# Side-chain replacements in an antibody Fv against an ABM domain protein

The site on this ABM domain-containing protein is a largely helical surface where charged and polar side chains lie among hydrophobic ones. A binder has to cover the greasy parts without stripping water from charged groups and leaving them with no partner. All structures and outcomes here are computed predictions, and none comes from a laboratory measurement.

Target sequence: MTITVNILYQGEGEKAHLFADEMVSSGLVYKIRQQSGNLRYEYFVPLDNQQAILLIDEWENQEAIDIHHKSPMMTKIAELREKYQLRLKVTRYQQID

Starting Fv: VH: QVQLQESGPGLVKPSETLSLTCTVSGFSISEQPLHWVRQAPGKGLEWLGVIFDKDVVNYNTPFTSRLTISVDTSKNQFSLKLSSVTAADTAVYYCARMLGLEFHHWGQGTLVTVSS VL: EIVLTQSPDFQSVTPKEKVTITCRASQSVGNSLHWYQQKPDQSPKLLIKHASTLVSGIPSRFSGSGSGTDFTLTINSLEAEDAATYYCQQRYNPPITFGQGTKLEIK

Here is the predicted structure of the unmutated complex.
Amino acid sequence: MTITVNILYQGEGEKAHLFADEMVSSGLVYKIRQQSGNLRYEYFVPLDNQQAILLIDEWENQEAIDIHHKSPMMTKIAELREKYQLRLKVTRYQQID
Amino acid sequence: QVQLQESGPGLVKPSETLSLTCTVSGFSISEQPLHWVRQAPGKGLEWLGVIFDKDVVNYNTPFTSRLTISVDTSKNQFSLKLSSVTAADTAVYYCARMLGLEFHHWGQGTLVTVSS
Amino acid sequence: EIVLTQSPDFQSVTPKEKVTITCRASQSVGNSLHWYQQKPDQSPKLLIKHASTLVSGIPSRFSGSGSGTDFTLTINSLEAEDAATYYCQQRYNPPITFGQGTKLEIK
């Protein structure tokens, strides 16, 4: 059914936070949220690791994720990840109920 | 150590172009986005736009036809130009760094009055 | 555009009282809601980021809560220097928007 992807972004100093700000303030996150099948795309600051940024990314199904991954938006995301030299930890979840 | 300072003429005539500079120290402007915000006398805060680098800018919708935000990395400066001003553009103008856990650096603000 | 509506617009308060200011968003902003304090003739100063995270150097009498559309700034024991105007701000979607402000004055 729905698939949730948690991406923990880590970088030196404030780089994860700068990445999140550019993603939001440039309007890219807004465009992602308009994609068919996107249910959630939100950034959070972990309480016990405040240099990091957690993305909660939720989609209706794998097809929606696959379309997103092939979109021009994914190219821009990749450029921003490289710009801020971020490391990612990706964990996928499927809703049980 | 991060410091932002707005400068420019305090008085601009209607229909002319308002031009401001934000001089930055304590960080490289090529690494950090910069926002412009204004506040009309007795009123609230209004976001004007953000610049990430010379080619990446996002403007608040009402200003897209009149506003230019630019950067000069050699001078470590940001610029704002607002064309065709009216009395409604009278405000205190701030440049601000609004990123990260410590990104709450605002300039002191500069009042620009649009008057004949 | 996401509209932020604060309540109240104005409040006259007594020192040591608990003060609560609310901010309601026209649509969900998740945790991307921040609180600023602005004293007369000064630039805004960030108090609370991401709804509930207290900024370093801000007194612990300030706290924030909420998520989604309903947010609260609380001053647990008001001090005289807390007389100011308070703004909420969202950065969930551009344009970045601010609430209309809540002015606190000391009785």
């Amino acid at each position: 059914m729905t698939i949730t992807v948690n991406i923990l972004y880590q970088g030196e100093g404030e780089k994860a936070h700068l990445f999140a700000d550019e993603m939001v303030s440039s309007g890219l996150v807004y465009k992602i949220r308009q994609q068919s099948g996107n249910l959630r795309y939100e950034y959070f600051v972990p309480l016990d690791n405040q240099q990091a940024i957690l993305l909660i990314d939720e989609w209706e199904n794998q097809e929606a994720i696959d379309i997103h991954h092939k979109s021009p938006m994914m190219t821009k995301i990749a450029e921003l990840r490289e710009k801020y030299q971020l490391r990612l930890k990706v964990t996928r979840y499927q809703q049980i109920d | 150590q991060v410091q932002l300072q707005e400068s420019g003429p305090g008085l601009v005539k209607p229909s002319e172009t308002l031009s401001l500079t934000c001089t930055v120290s304590g960080f490289s402007i090529s690494e950090q986005p910069l926002h412009w915000v204004r506040q009309a006398p007795g009123k609230g805060l209004e976001w004007l736009g953000v610049i990430f680098d010379k080619d990446v800018v996002n403007y608040n919708t009402p200003f897209t036809s009149r506003l230019t935000i630019s950067v000069d990395t050699s001078k470590n400066q940001f610029s704002l130009k607002l064309s065709s001003v009216t009395a409604a553009d009278t405000a205190v103008y701030y440049c601000a760094r609004m990123l990260g856990l410590e990104f709450h650096h605002w300039g002191q603000g500069t009042l620009v009055t649009v008057s004949s | 555009e996401i509209v932020l509506t604060q309540s109240p617009d104005f409040q006259s308060v007594t020192p040591k009282e608990k003060v609560t200011i609310t901010c309601r968003a026209s649509q969900s902003v998740g945790n991307s809601l921040h609180w600023y304090q602005q004293k007369p003739d000064q630039s805004p100063k960030l108090l609370i980021k991401h709804a509930s995270t207290l900024v370093s150097g801000i007194p612990s009498r300030f706290s924030g809560s909420g998520s989604g559309t309903d947010f609260t700034l609380t001053i647990n024991s008001l001090e005289a220097e807390d007389a100011a105007t308070y703004y909420c701000q969202q950065r969930y979607n551009p344009p970045i928007t601010f609430g209309q402000g809540t002015k606190l004055e000391i009785k």

Binder residues carry H: for the heavy chain or L: for the light chain, and target residues have no prefix. Numbering runs sequentially along each chain. Each trial is compared with the parent sequence, meaning the best design up to that point.

## Trial 1: H:V50L

H:V50 sits in CDR-H2. The starting Fv has no reliable placement on the target, so its contacts are unknown. The H:V50L variant is predicted to bind worse and is dropped. Its placement is also uncertain, leaving no structural explanation.

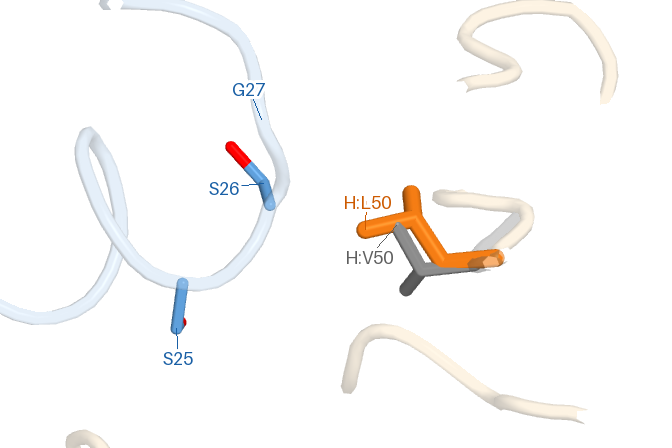
H:V50L near target S25, S26 and G27, with the old binder overlaid on the new pose, the old side chain gray, the new one orange and target residues blue. In every panel, a dashed line is a polar contact in that particular model; a bond that most other predictions lack is treated as absent in the text.

## Trial 2: L:Y92A

This replacement removes an aromatic ring from CDR-L3, again with no dependable contacts to start from. The model suggests that L:Y92A hinders recognition of the target. Alanine offers much less packing surface, but with the complex still unresolved, that explanation is a guess.

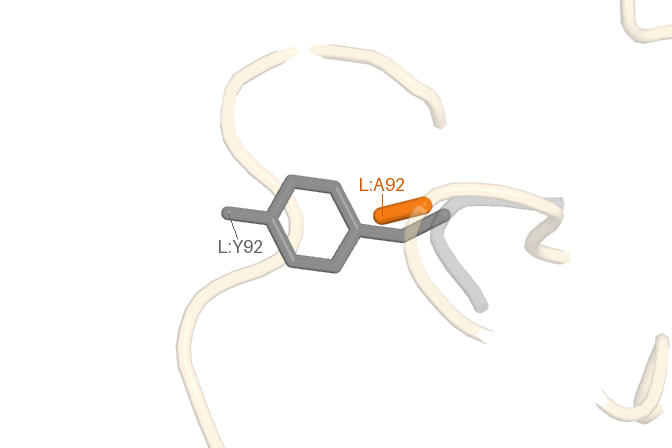
L:Y92A with the old binder overlaid on the new pose and no target residue near enough to draw.

## Trial 3: H:V50T

Threonine keeps the branched shape of H:V50, whose partners are unknown, and trades a methyl for a hydroxyl. On this prediction, H:V50T would make binding weaker. No trustworthy pose emerges to show why valine outranks both a larger and a more polar residue.

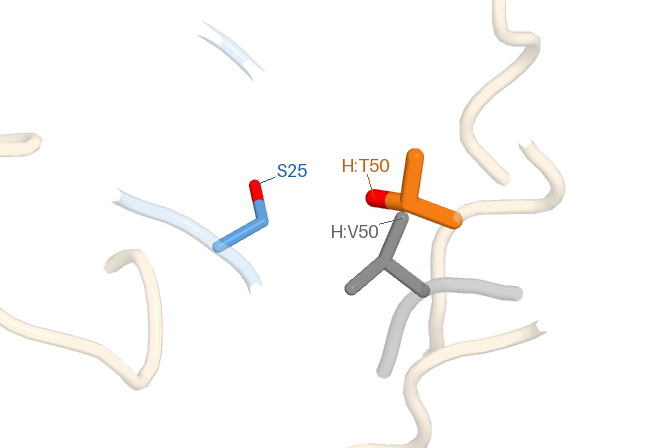
H:V50T beside target S25.

## Trial 4: H:P33I

H:P33 lies in CDR-H1 and has no assignable contacts. The H:P33I change greatly helps predicted binding and enters the parent sequence.

The Fv now takes a defined position, with H:I33 resting against L18, D21 and E22 on one face of a target helix. Isoleucine plausibly suits both the leucine and the carbon stems of the two acids. Removing proline also restores a backbone NH and frees the loop, which may contribute.

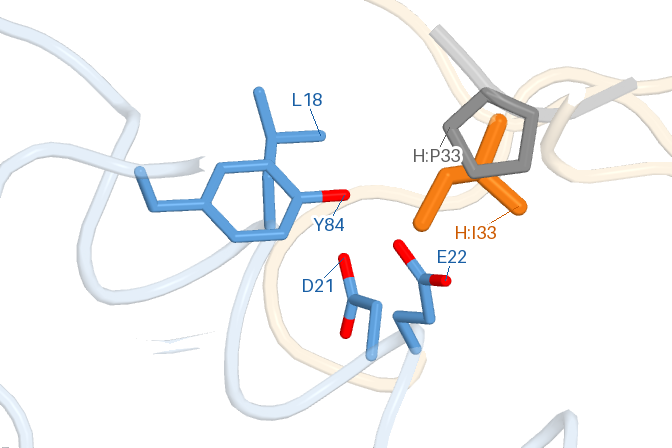
H:P33I with target L18, D21, E22 and Y84.

## Trial 5: H:L99E

In CDR-H3, H:L99 lies against E14 and L18. H:L99E is predicted to be unfavorable for binding. The glutamate leaves those partners and sits against D21, while H:M98 loses its contact with D21 and the H:G100 backbone loses its hydrogen bond to it. Repulsion between the carboxylates probably disturbs the loop.

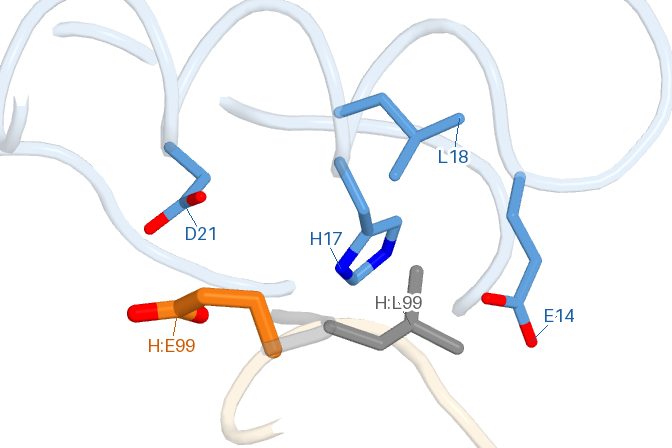
H:L99E among target E14, H17, L18 and D21.

## Trial 6: H:L101F

H:L101, also in CDR-H3, touches A20 and D21, and its backbone hydrogen bonds to D21. The H:L101F variant binds worse in the model, so leucine stays.

The ring reaches A20, V24 and Y43 but gives up D21. L:R91 gains a salt bridge to D21, and L:Y92 loses a hydrogen bond to R33. The new contacts apparently do not repay what the bulkier side chain displaces.

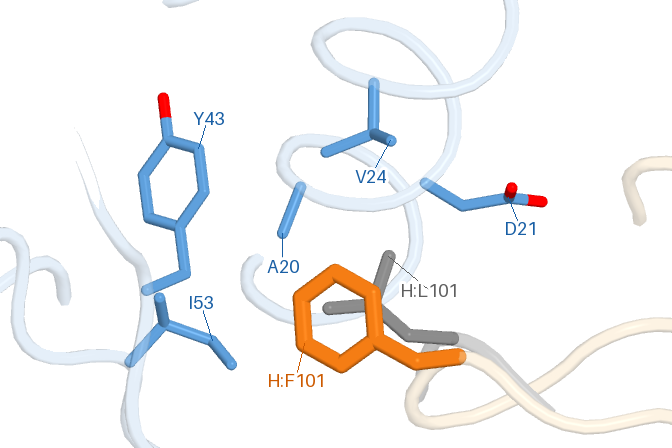
H:L101F with target A20, D21, V24, Y43 and I53.

## Trial 7: L:N31S

L:N31 in CDR-L1 only grazes E42 and F44. The model suggests that L:N31S has little effect on recognition, and the parent sequence stands. The serine backbone forms a hydrogen bond to E42 as L:Y92 loses contact with that residue, possibly an even trade at the rim.

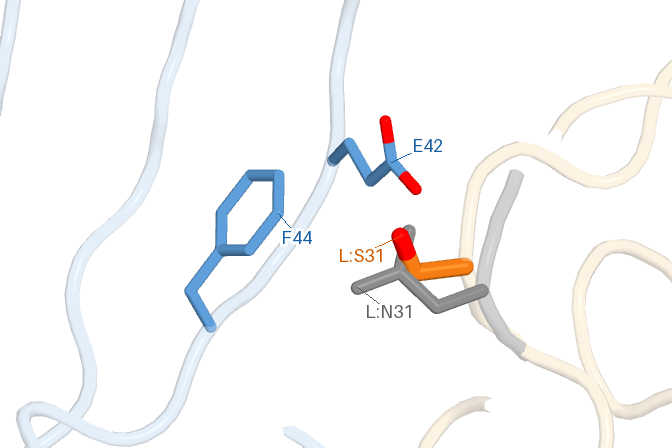
L:N31S near target E42 and F44.

## Trial 8: H:G100L

H:G100 in CDR-H3 contributes only a backbone hydrogen bond to D21. On this prediction, H:G100L would make binding stronger, and it is carried forward.

Leucine preserves that bond and adds packing against H17, probably filling space that glycine leaves empty. Elsewhere, the H:F52 backbone gains a hydrogen bond to K83, and L:Y92 picks up Y30 while losing its E42 contact and its hydrogen bonds to R33. The benefit may therefore not be purely local.

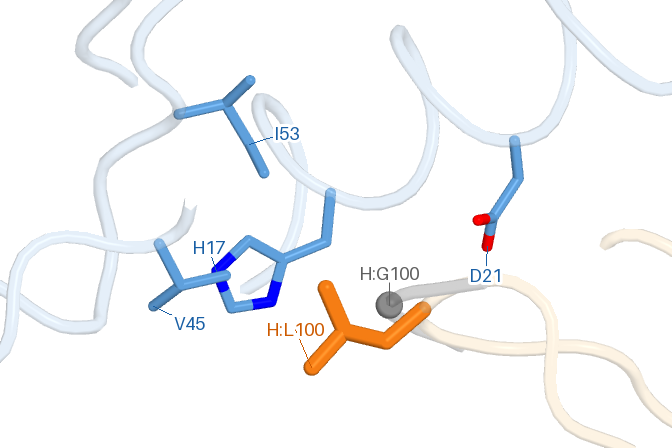
H:G100L with target H17, D21, V45 and I53.

## Trial 9: H:I33Y

This replacement puts a phenol ring where H:I33 meets L18, D21 and E22. The H:I33Y change badly hurts predicted binding, and the Fv can no longer be placed reliably. Tyrosine is probably too large for a spot so close to the helix.

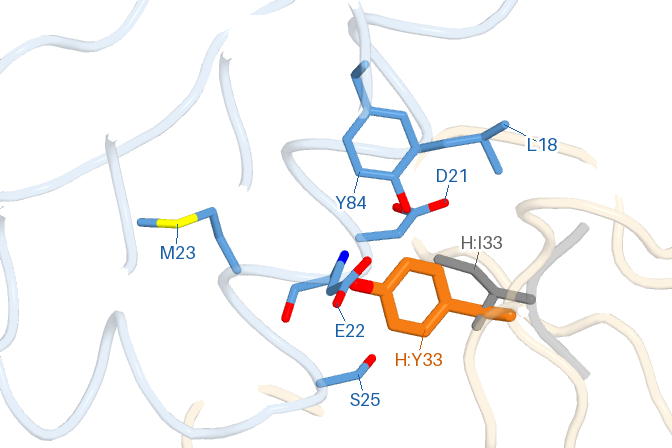
H:I33Y overlaid on the parent pose, with target L18, D21, E22, M23, S25 and Y84.

## Trial 10: H:F52Y

H:F52 in CDR-H2 covers E22, S25 and S26, with its backbone bonded to K83. H:F52Y is computed to be strongly unfavorable for binding.

The pose shifts, leaving tyrosine against D21, E22 and S25 without the K83 bond. CDR-H3 gains some contacts and L:R91 forms a salt bridge to D21, but H:M98 loses D21, H:L99 loses E14, and the H:L101 backbone bond breaks. The added hydroxyl seems not to fit the original arrangement.

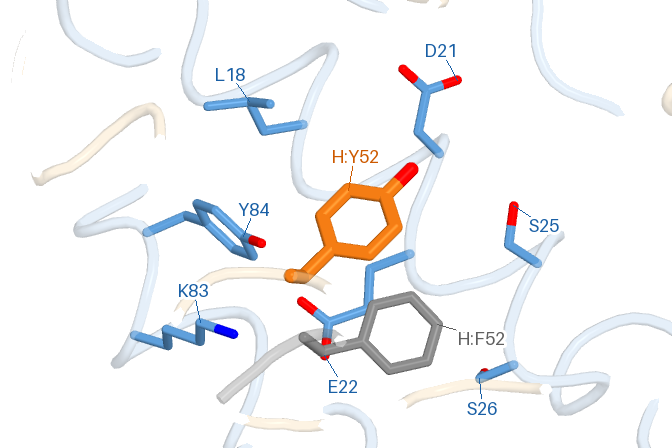
H:F52Y with target L18, D21, E22, S25, S26, K83 and Y84.

## Trial 11: H:F52I

Here the ring over E22, S25 and S26 becomes a branched aliphatic group. The H:F52I variant is predicted to bind far worse and is dropped.

Isoleucine touches the same residues, but the K83 bond disappears and H:I33 loses L18. The light chain also trades a Y30 contact for contacts with R33 and E42. Taken with the tyrosine result, this suggests a need for phenylalanine's particular shape, beyond simple hydrophobicity.

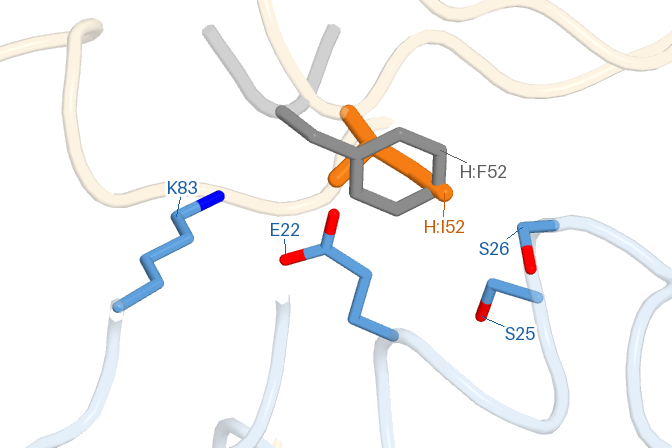
H:F52I beside target E22, S25, S26 and K83.

## Trial 12: H:L99H

H:L99, which contacts E14 and L18, becomes histidine. The model suggests that H:L99H enhances recognition, and it joins the parent sequence.

H:H99 keeps the E14 contact and exchanges L18 for H17, where it both packs and hydrogen bonds. Its neighbor H:L100 now reaches V45. An imidazole probably suits this polar patch because it offers a flat surface and hydrogen bonding without glutamate's negative charge.

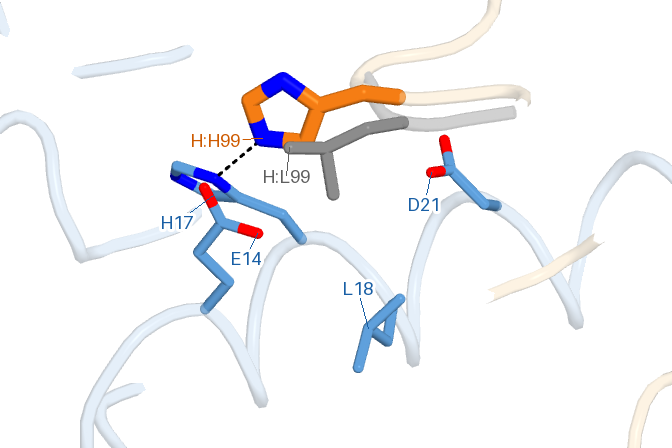
H:L99H among target E14, H17, L18 and D21.

## Trial 13: H:H99N

H:H99 engages E14 and H17, and asparagine offers similar hydrogen bonding groups without the ring. On this prediction, H:H99N would make binding much weaker.

Asparagine bonds to E14 but lets go of H17. Despite some new contacts elsewhere, H:L100 loses V45, H:M98 loses D21, and the H:L101 backbone bond to D21 breaks. Polarity alone appears insufficient, and the ring may help hold the loop in position.

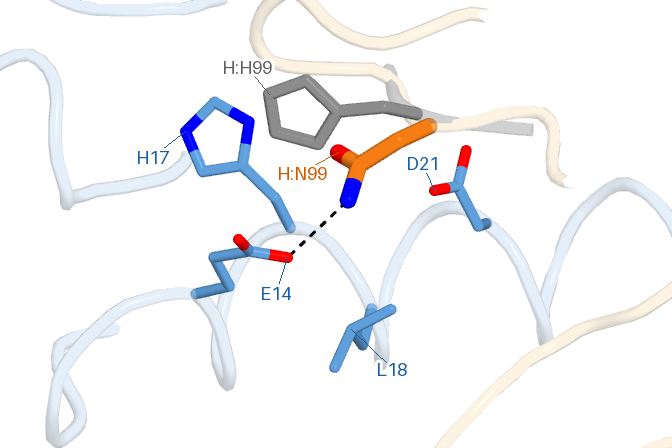
H:H99N with target E14, H17, L18 and D21.

## Trial 14: H:E31R

This replacement reverses the charge of H:E31, a CDR-H1 residue that just brushes L18. The H:E31R change severely hurts modelled binding, and no dependable pose remains. So light a contact does not explain the loss. Arginine's length or repulsion from target K15 and K83 could be responsible, but both ideas are speculative.

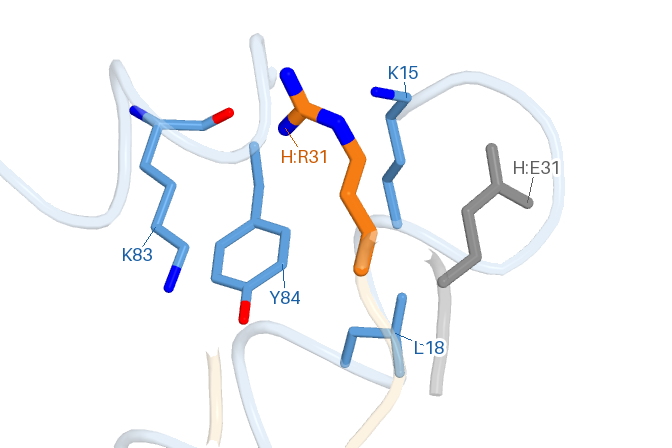
H:E31R overlaid on the parent pose, with target K15, L18, K83 and Y84.

## Trial 15: H:E31V

The same glutamate at the edge of L18 now becomes a small, uncharged residue. H:E31V is predicted to be roughly neutral for binding and is not retained. Valine likewise only skims L18. The negative charge thus seems dispensable, which points to arginine itself as the earlier problem.

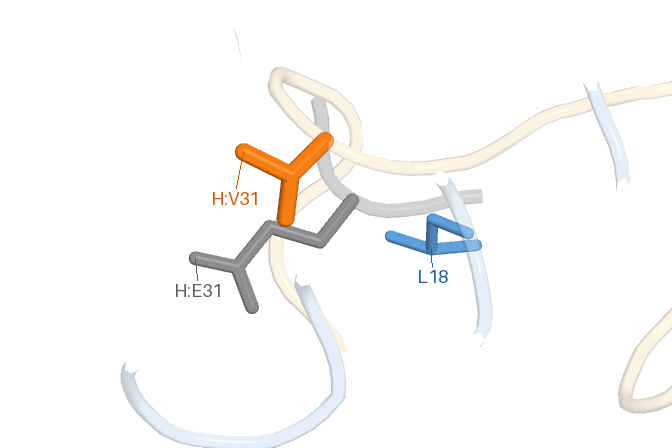
H:E31V beside target L18.

## Trial 16: H:L100I

H:L100 contacts H17 and V45 and bonds to D21 through its backbone. The H:L100I variant is expected to bind worse and is dropped.

Isoleucine keeps all of those interactions, but H:H99 loses its hold on H17 and H:R97 loses its salt bridge to E14. Branching closer to the backbone may reshape the loop enough to displace these neighbors.

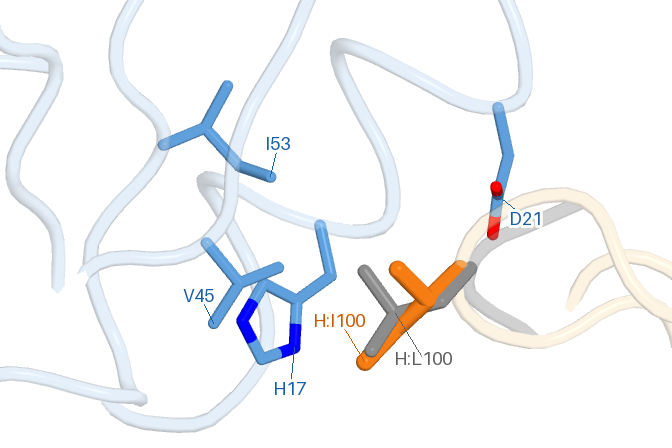
H:L100I with target H17, D21, V45 and I53.

## Trial 17: H:V56T

H:V56 in CDR-H2 makes marginal contact with E22. The model suggests that H:V56T enhances recognition, so it is kept.

Threonine touches E22 just as lightly, and the only other change brings H:D53 near the like-charged E22. These contacts do not explain the gain, although a hydroxyl may suit a polar rim better than a methyl does.

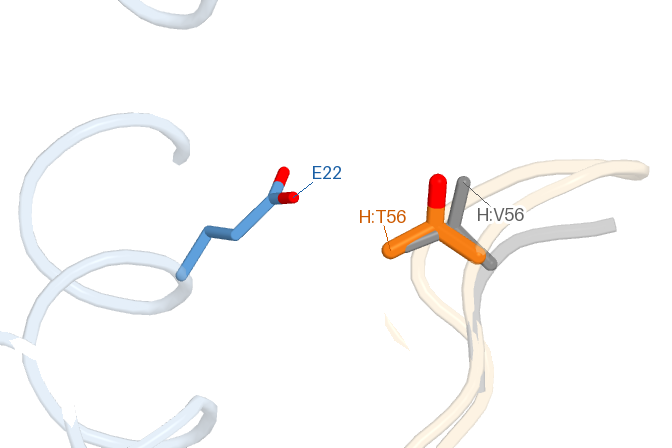
H:V56T beside target E22.

## The design with H:P33I + H:V56T + H:L99H + H:G100L

This combination is the best of the series. It ranks far above the start in predicted binding and has a confidently modelled interface.

Final Fv: VH: QVQLQESGPGLVKPSETLSLTCTVSGFSISEQILHWVRQAPGKGLEWLGVIFDKDTVNYNTPFTSRLTISVDTSKNQFSLKLSSVTAADTAVYYCARMHLLEFHHWGQGTLVTVSS VL: EIVLTQSPDFQSVTPKEKVTITCRASQSVGNSLHWYQQKPDQSPKLLIKHASTLVSGIPSRFSGSGSGTDFTLTINSLEAEDAATYYCQQRYNPPITFGQGTKLEIK

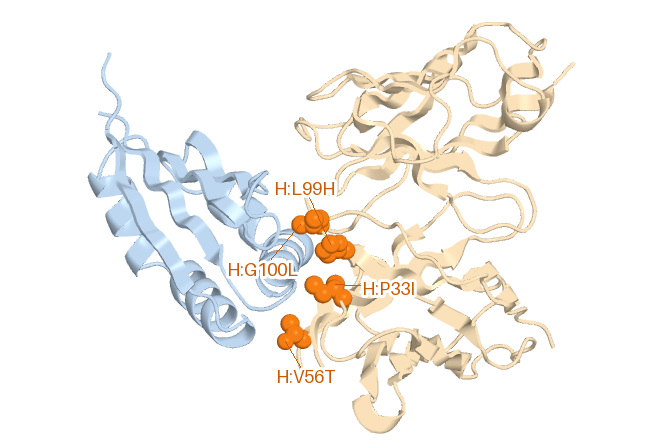
The whole final complex, with the target pale blue, the binder pale orange and side chains that differ from the start as orange spheres.

## What this target wants from a binder

The predictions favor closely fitted heavy-chain side chains along the target helix. That means a medium-sized aliphatic residue, H:I33, against L18, D21 and E22, and an unsubstituted aromatic ring, H:F52, over E22, S25 and S26. In CDR-H3 they favor a ring that can hydrogen bond, H:H99, at E14 and H17, followed by leucines H:L100 and H:L101. These cover H17, V45 and V24 while their backbones bond to D21.

Around this core, the model shows salt bridges from H:R97 to E14 and H:D53 to K83, and a hydrogen bond from H:N58 to the S25 backbone. L:Q27, L:Y92 and L:N93 gather around Y30, and L:P94 covers S25 and G27. Of these, only L:Y92 is varied, and tyrosine ranks above alanine. The predictions also prefer H:V50 and H:T56 for unclear reasons, and tolerate H:E31V and L:N31S.

They disfavor an acid beside D21 (H:L99E), arginine in place of H:E31, and extra bulk in the core (H:I33Y, H:F52Y, H:L101F). They also argue against losing a fitted ring (H:F52I, H:H99N) or moving a branch point (H:L100I), since even modest changes in shape can cost other residues their contacts.